# A Nanobody Interface with a DUF4258 Protein

The target, a DUF4258 domain-containing protein from Gemmataceae (possibly a single domain of it): MAQFLWIDWNQAKLAMHHLSTDEVEFAWEHRRDVAEWDEPEPGVESYGRVPNGRWVKIIWRHNGLGDEDLVFVITAYHVPVPPGRINH

The starting nanobody: QVQLQESGGGLVQAGGSLRLSCAASGSSISGDLVGWYRQAPGKEREFVAAISSSGTTNYADSVKGRFTISRDNAKNTVYLQMNSLKPEDTAVYYCAVIGEETGRLKYWGQGTQVTVSS

Every structure and binding effect described here was computed, and none was measured. Residues are numbered sequentially along each chain, without an antibody numbering scheme.

The site ran from the target's N-terminal strand (Q3 to L5), through W6 and I7, to a helix bearing D8 and W9. It also took in target R61, the N63 to L65 loop and L70. The nanobody's CDR1 and CDR2 met the N-terminal stretch, CDR3 reached from target I7 and W9 to R61 and L65, and framework residues lay against target Q3, N63, L65 and L70.

## CDR3 and its surroundings

Trial 1 made the substitution E101R, reversing the charge of a binder residue that rested against target W9. The prediction was essentially unchanged, and the starting design was kept. R101 still lay on W9, and binder L105 picked up a contact with target G64. Glutamate and arginine both have methylene groups that can lie along an aromatic ring, which may have mattered more than charge.

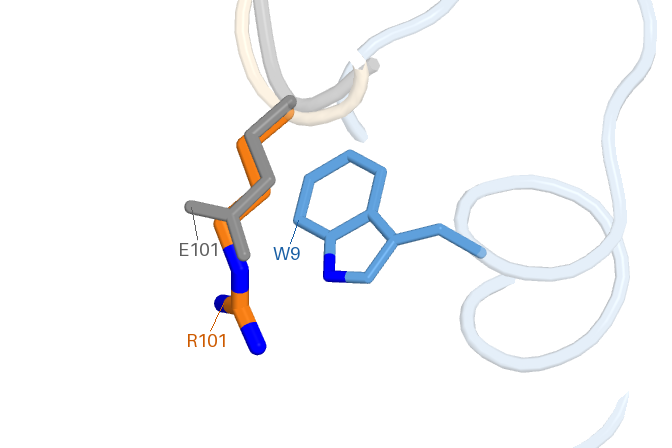
E101R beside target W9, with the old side chain gray, the new one orange and target residues blue. These views use one predicted model apiece and draw its polar contacts as dashes; only those that persist from model to model count as bonds in the text.

Trial 2 combined S54E, N58Y and G103W in CDR2 and CDR3. Binder S54 had hydrogen-bonded to target D8, N58 had touched target L5 and bonded to the W6 backbone, and the G103 backbone had bonded to target N63. The variant came out behind in the prediction, with no reliable placement on the target. An acid near D8 or either bulky ring could have been responsible.

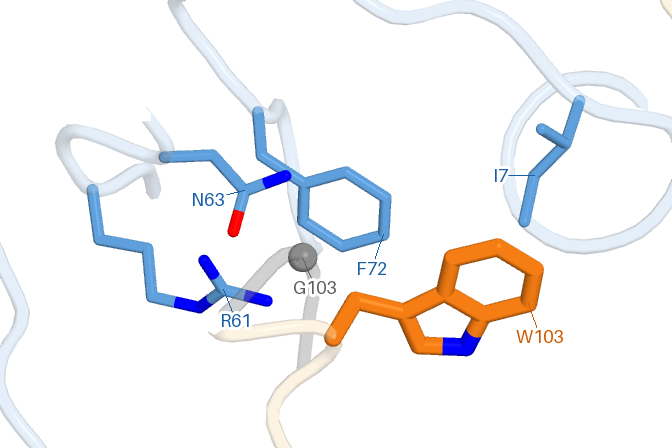
G103W with target I7, R61, N63 and F72.

In trial 3, I98E replaced a CDR3 side chain that only grazed target L5 and N63. The modelled interaction got weaker, and the binder's position became uncertain. A carboxylate may have been costly to shield from water beside the nonpolar L5.

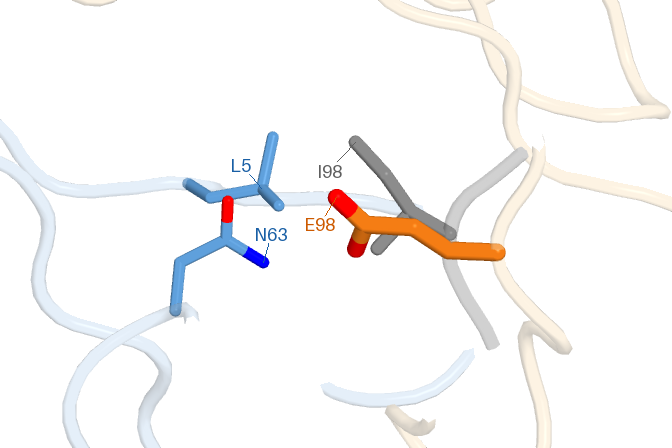
I98E near target L5 and N63, overlaid on the earlier design's pose.

Trial 4 tested G103D alone, at the glycine whose backbone bonded to target N63. This variant fell behind in the prediction and lacked a dependable pose. Glycine fits tight spaces and unusual backbone angles, and aspartate may have suited neither.

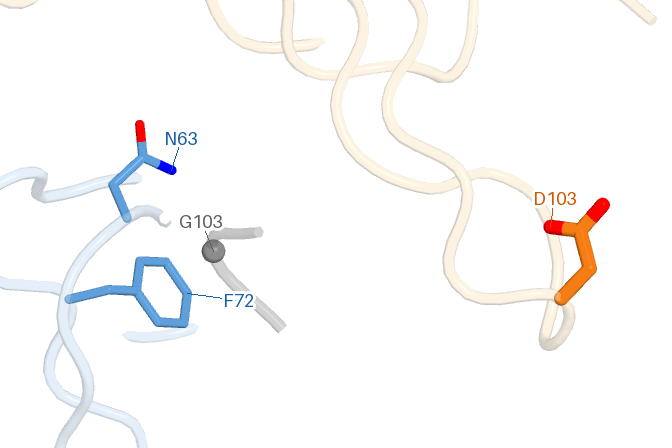
G103D near target N63 and F72, overlaid on the earlier design's pose.

## The N-terminal stretch and the loops around it

Trial 5 introduced S54R at the CDR2 serine that hydrogen-bonded to target D8. The modelled interaction got stronger, and this became the best design so far. R54 lay against D8, while binder S52 gained a hydrogen bond to it. A positive side chain plausibly complemented the aspartate, although no salt bridge appeared. In this model, binder R104 also formed a salt bridge with target E41.

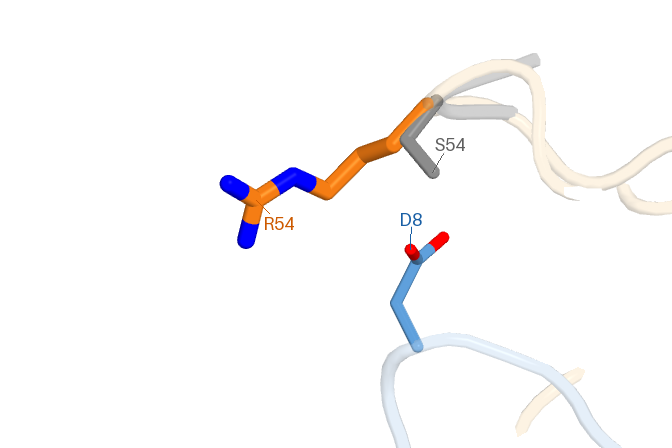
S54R beside target D8.

Trial 6 added N58Y to the R54 design, replacing the asparagine that touched target L5 and bonded to the W6 backbone. It came out far behind in the prediction, and no binding mode could be trusted. Tyrosine probably could not reproduce the short amide's bond in the space available.

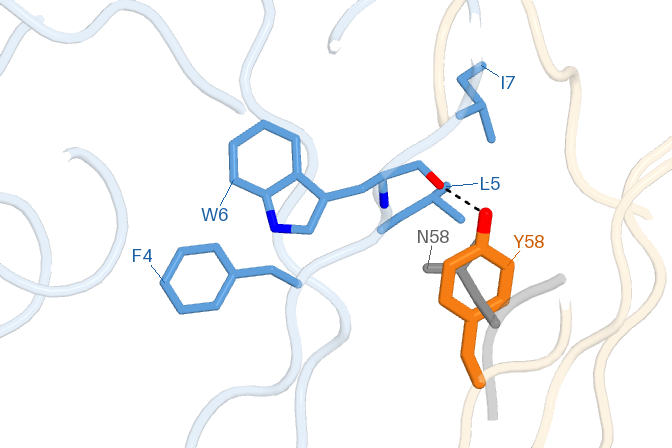
N58Y with target F4, L5, W6 and I7.

Trial 7 turned to CDR1 with L33K, where the leucine sat against target I7. Predicted binding weakened sharply, leaving no settled pose. A charged amine was probably a poor replacement in a hydrophobic contact.

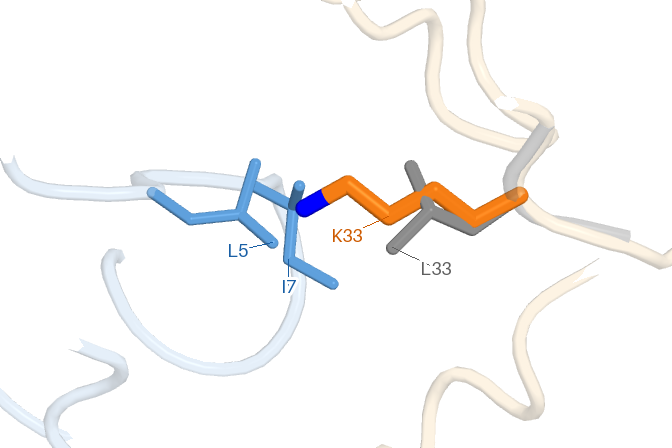
L33K near target L5 and I7, overlaid on the earlier design's pose.

Y59F, G103D and R104E came together in trial 8. Binder Y59 had brushed target Q3, G103 had brushed target N63 and F72, and R104 had paired with target E41 and touched P42. The modelled interaction got much weaker, and the placement was unreliable. E104 would be expected to repel E41, but G103D had already been unfavorable alone, so the cause could not be assigned.

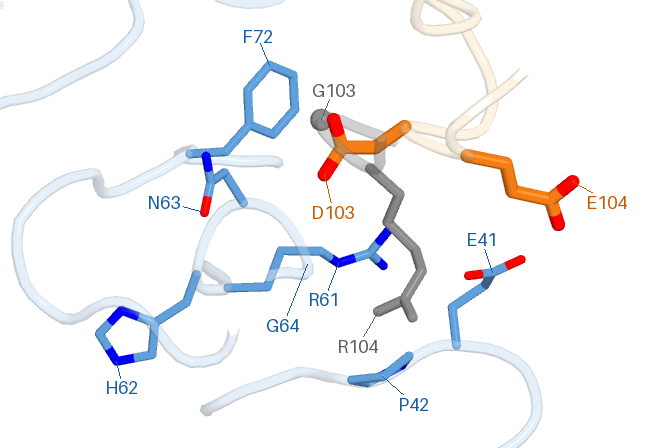
G103D and R104E near target E41, P42, R61, N63 and F72, overlaid on the earlier design's pose.

Trial 9 tried N58F, again at the binder's contact with target L5 and the W6 backbone. The prediction put it far behind, without a credible pose. Phenylalanine lacks tyrosine's hydroxyl, so their shared result pointed to ring bulk or loss of the amide.

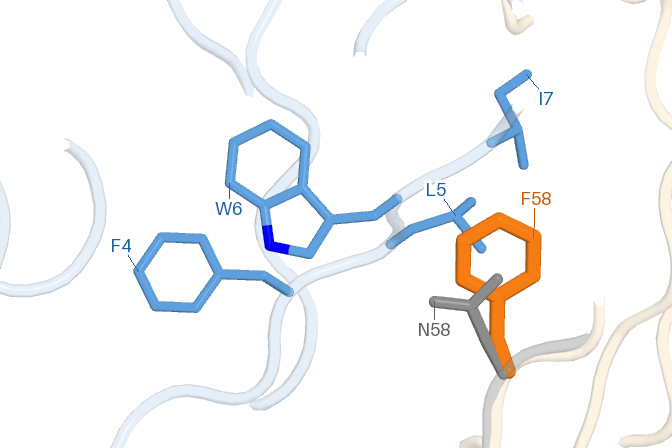
N58F near target F4, L5, W6 and I7, overlaid on the earlier design's pose.

Trial 10 combined S52Q, Y59F and R104Y. Binder S52 had touched target I7 and bonded to D8, Y59 had grazed target Q3, and R104 had met target E41 and P42. The modelled interaction weakened, and the arrangement of the chains was uncertain. Losing the charge at 104 or crowding position 52 might each have contributed.

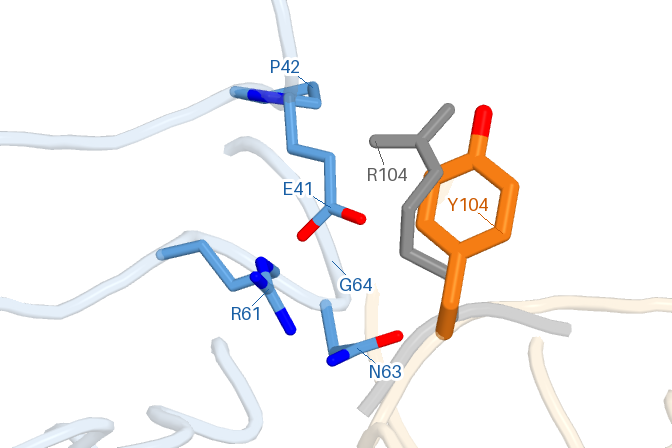
R104Y with target E41, P42, R61, N63 and G64.

## The acidic residues E41 and D8

Trial 11 made the conservative substitution R104K, where the arginine formed a salt bridge with target E41 and leaned on P42. It came out ahead in the prediction and was carried forward with R54. K104 kept the salt bridge, while the P42 contact and a backbone bond from binder T102 to target R61 disappeared. The contacts did not explain the gain, though the slimmer lysine may have fitted more easily.

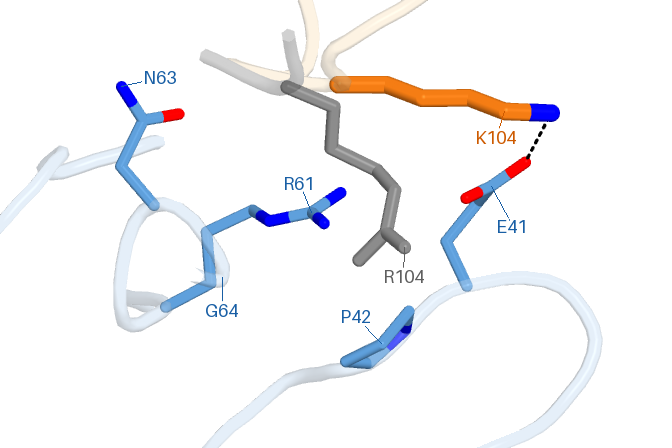
R104K with target E41, P42, R61, N63 and G64.

Trial 12 brought together S52D, I98N and G99E. Binder S52 had touched target I7 and bonded to D8, I98 had skimmed target N63, and G99 had no consistent partner. The modelled interaction strengthened, and all three substitutions joined the best design so far. D52 stayed against I7 and bonded to the D8 backbone, while N98 and E99 remained marginal to the interface. Binder F47 gained a backbone bond to target D67, and binder T56 lost its bond to D8. An aspartate can accept hydrogen bonds from exposed backbone amides at the start of a helix, which may explain its fit beside another acid, but no substitution was isolated.

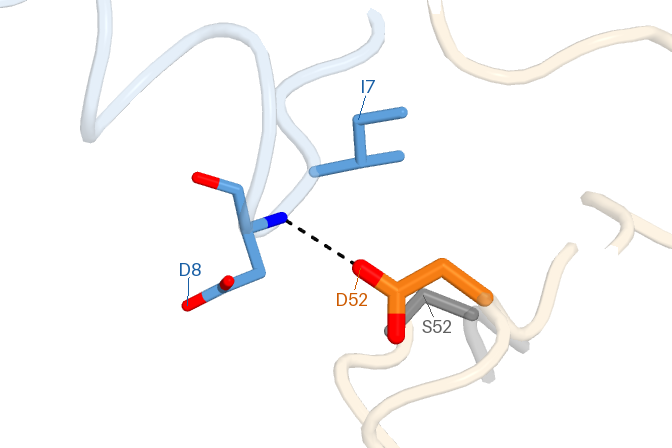
S52D beside target I7 and D8.

In trial 13, the substitutions were D52S, R54D and N98R. Binder D52 had engaged target I7 and the D8 backbone, R54 had lain against D8, and N98 had been just within reach of target N63. The variant finished far behind in the prediction, with no trustworthy pose. Repulsion between D54 and target D8 was one plausible cause, alongside the loss of D52 and the added bulk at 98.

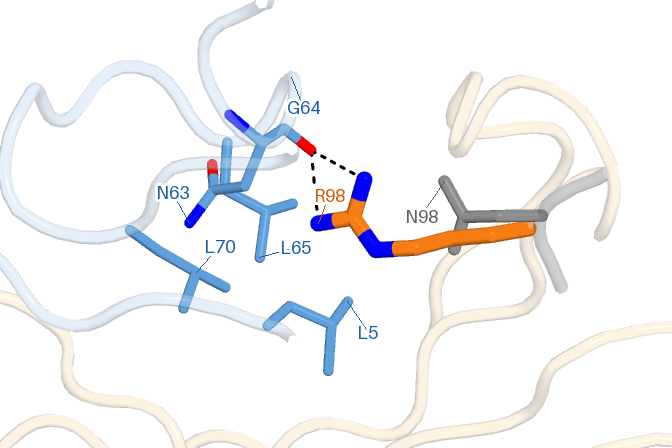
N98R with target L5, N63, G64, L65 and L70.

Trial 14 shortened side chains with R54N, T56S and E101D. Binder R54 had rested on target D8, T56 had lightly touched target W6, I7, D8 and Q11, and E101 had rested on target W9. The modelled interaction got weaker. N54 and S56 both hydrogen-bonded to D8, and D101 stayed on W9, but binder D52 now sat close to the like charge of D8. Without R54, the neighboring acids may have lacked a counterweight that new hydrogen bonds could not supply.

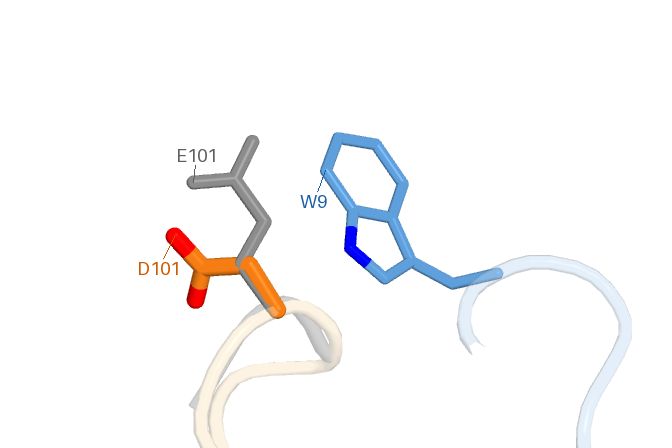
E101D beside target W9.

Trial 15 tested K104L, removing the lysine that lay against target E41 and formed a salt bridge with it. The prediction placed it behind the best design so far. L104 only skimmed target E41, P42 and R61, and binder E99 ended up near E41, although the T102 backbone bond to R61 returned. The lysine had probably both paired with E41 and offset the nearby acid.

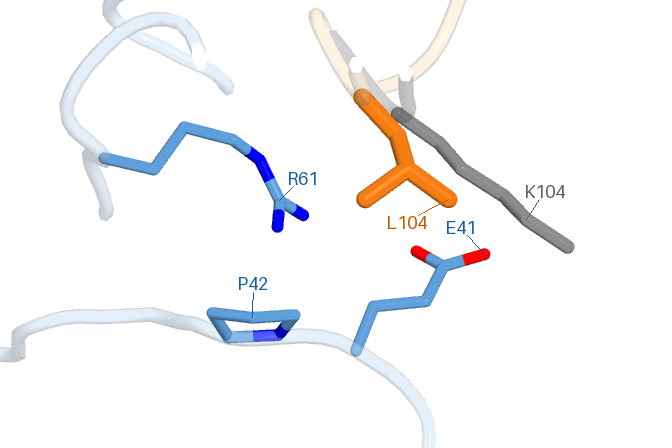
K104L with target E41, P42 and R61.

## W9, L5 and the wider interface

Trial 16 placed an aromatic ring at the binder's contact with target W9, through E101F. The modelled interaction became much weaker. F101 still lay on W9 and binder T56 gained contact with target I7, but the F47 backbone bond to target D67 was lost. These changes did not clearly account for so large a drop. The position may have favored a flexible side chain with a water-compatible tip, as both glutamate and arginine have.

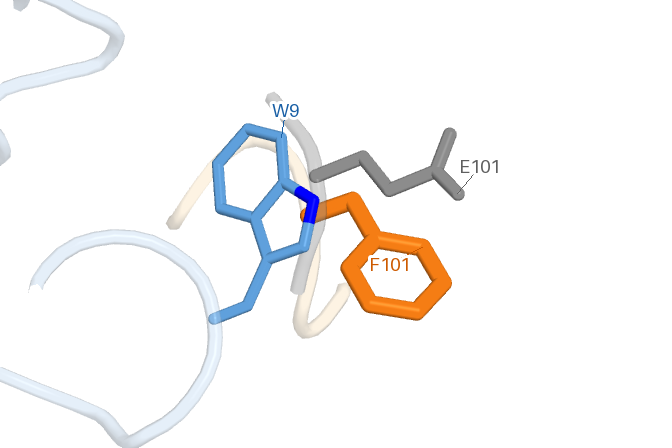
E101F beside target W9.

Trial 17 used N58V to put a small hydrophobic side chain where the asparagine met target L5 and the W6 backbone. It came out behind in the prediction. V58 preserved the L5 contact and binder T56 settled against target I7, but the bond to W6 was gone. Together with the aromatic variants, this suggested that the hydrogen bond mattered and that bulk carried a further cost.

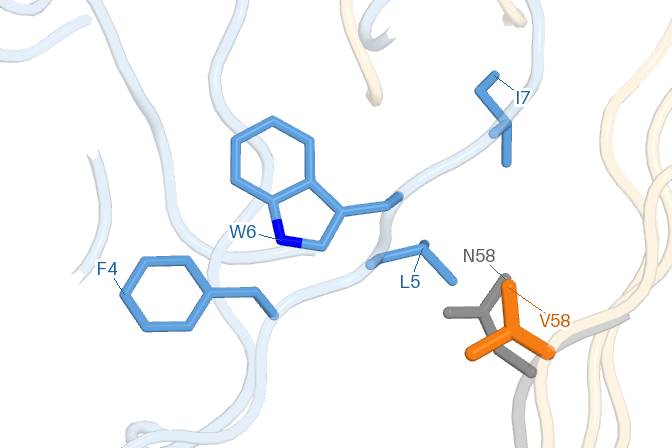
N58V with target F4, L5, W6 and I7.

Trial 18 combined L33P, Y59I and K104R. Binder L33 had covered target L5 and I7, the Y59 backbone had bonded to target Q3, and K104 had paired with target E41. Predicted binding fell steeply, and the pose was unresolved. Proline may have distorted CDR1 and shrunk its hydrophobic contact, though the other substitutions could have shared in the loss.

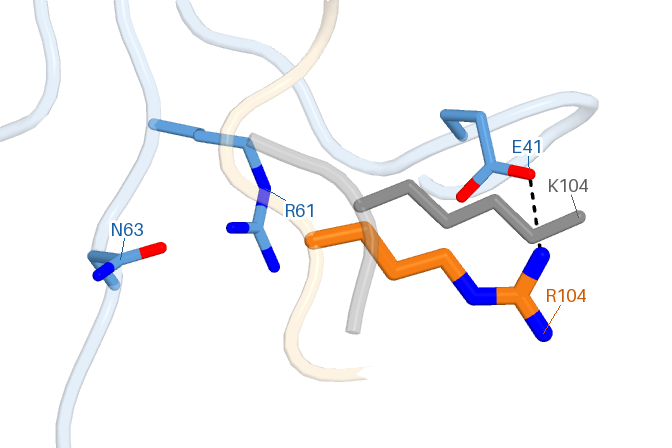
K104R with target E41, R61 and N63.

Trial 19 made T56I, E99G and K104L. Binder T56 had grazed target W6, I7, D8 and Q11, E99 had no regular partner, and K104 had formed the salt bridge with target E41. The variant came out far behind in the prediction. The nanobody adopted a different pose, with I56 brushing target Q3, L104 against target R61 and G99 still unengaged. Losing the salt bridge probably contributed, but the shift could not be traced to one substitution.

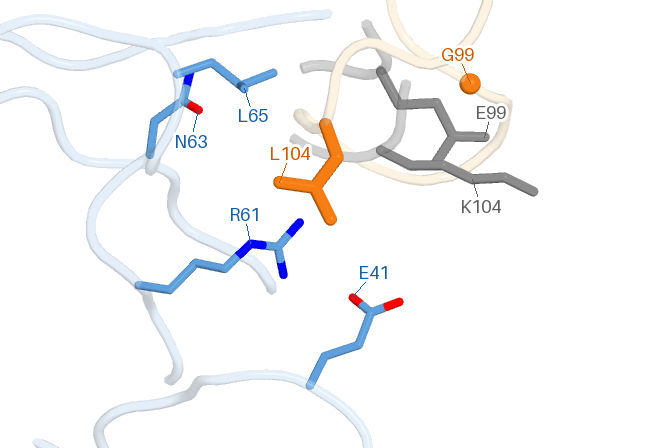
K104L and E99G with target E41, R61, N63 and L65, the earlier binder overlaid on the variant's pose.

## What the target wants from a binder

The best design overall came from trial 12 and carried S52D, S54R, I98N, G99E and R104K. It stood far ahead of the start in the prediction, with a confidently modelled interface.

Its sequence: QVQLQESGGGLVQAGGSLRLSCAASGSSISGDLVGWYRQAPGKEREFVAAIDSRGTTNYADSVKGRFTISRDNAKNTVYLQMNSLKPEDTAVYYCAVNEEETGKLKYWGQGTQVTVSS

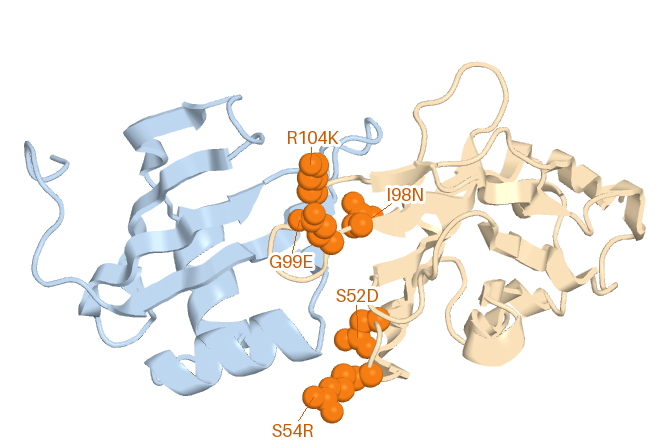
The final complex, with the target pale blue, the binder pale orange and side chains that differ from the start as orange spheres.

The predictions favored a hydrophobic side chain at binder position 33, covering target L5 and I7, and asparagine at 58, bonding to the target W6 backbone. They favored positive charge opposite the target's acids, with arginine at 54 beside D8 and lysine at 104 paired with E41. Aspartate at 52 fitted against the D8 backbone, though its benefit was seen only together with N98 and E99. Against target W9, glutamate and arginine at 101 served about equally.

Binder Y37, F47, L105 and W108 supplied an aromatic and aliphatic surface for target Q3, L65 and L70, and E100 lay on target I7. These residues were never varied, so their importance was inferred from contacts alone.

The predictions disfavored lysine at 33, aromatic rings or valine at 58, phenylalanine at 101, leucine at 104, and acids in place of I98 or G103. Overall, they favored keeping the hydrophobic contacts and backbone hydrogen bonds intact while matching the target's acidic side chains with positive partners.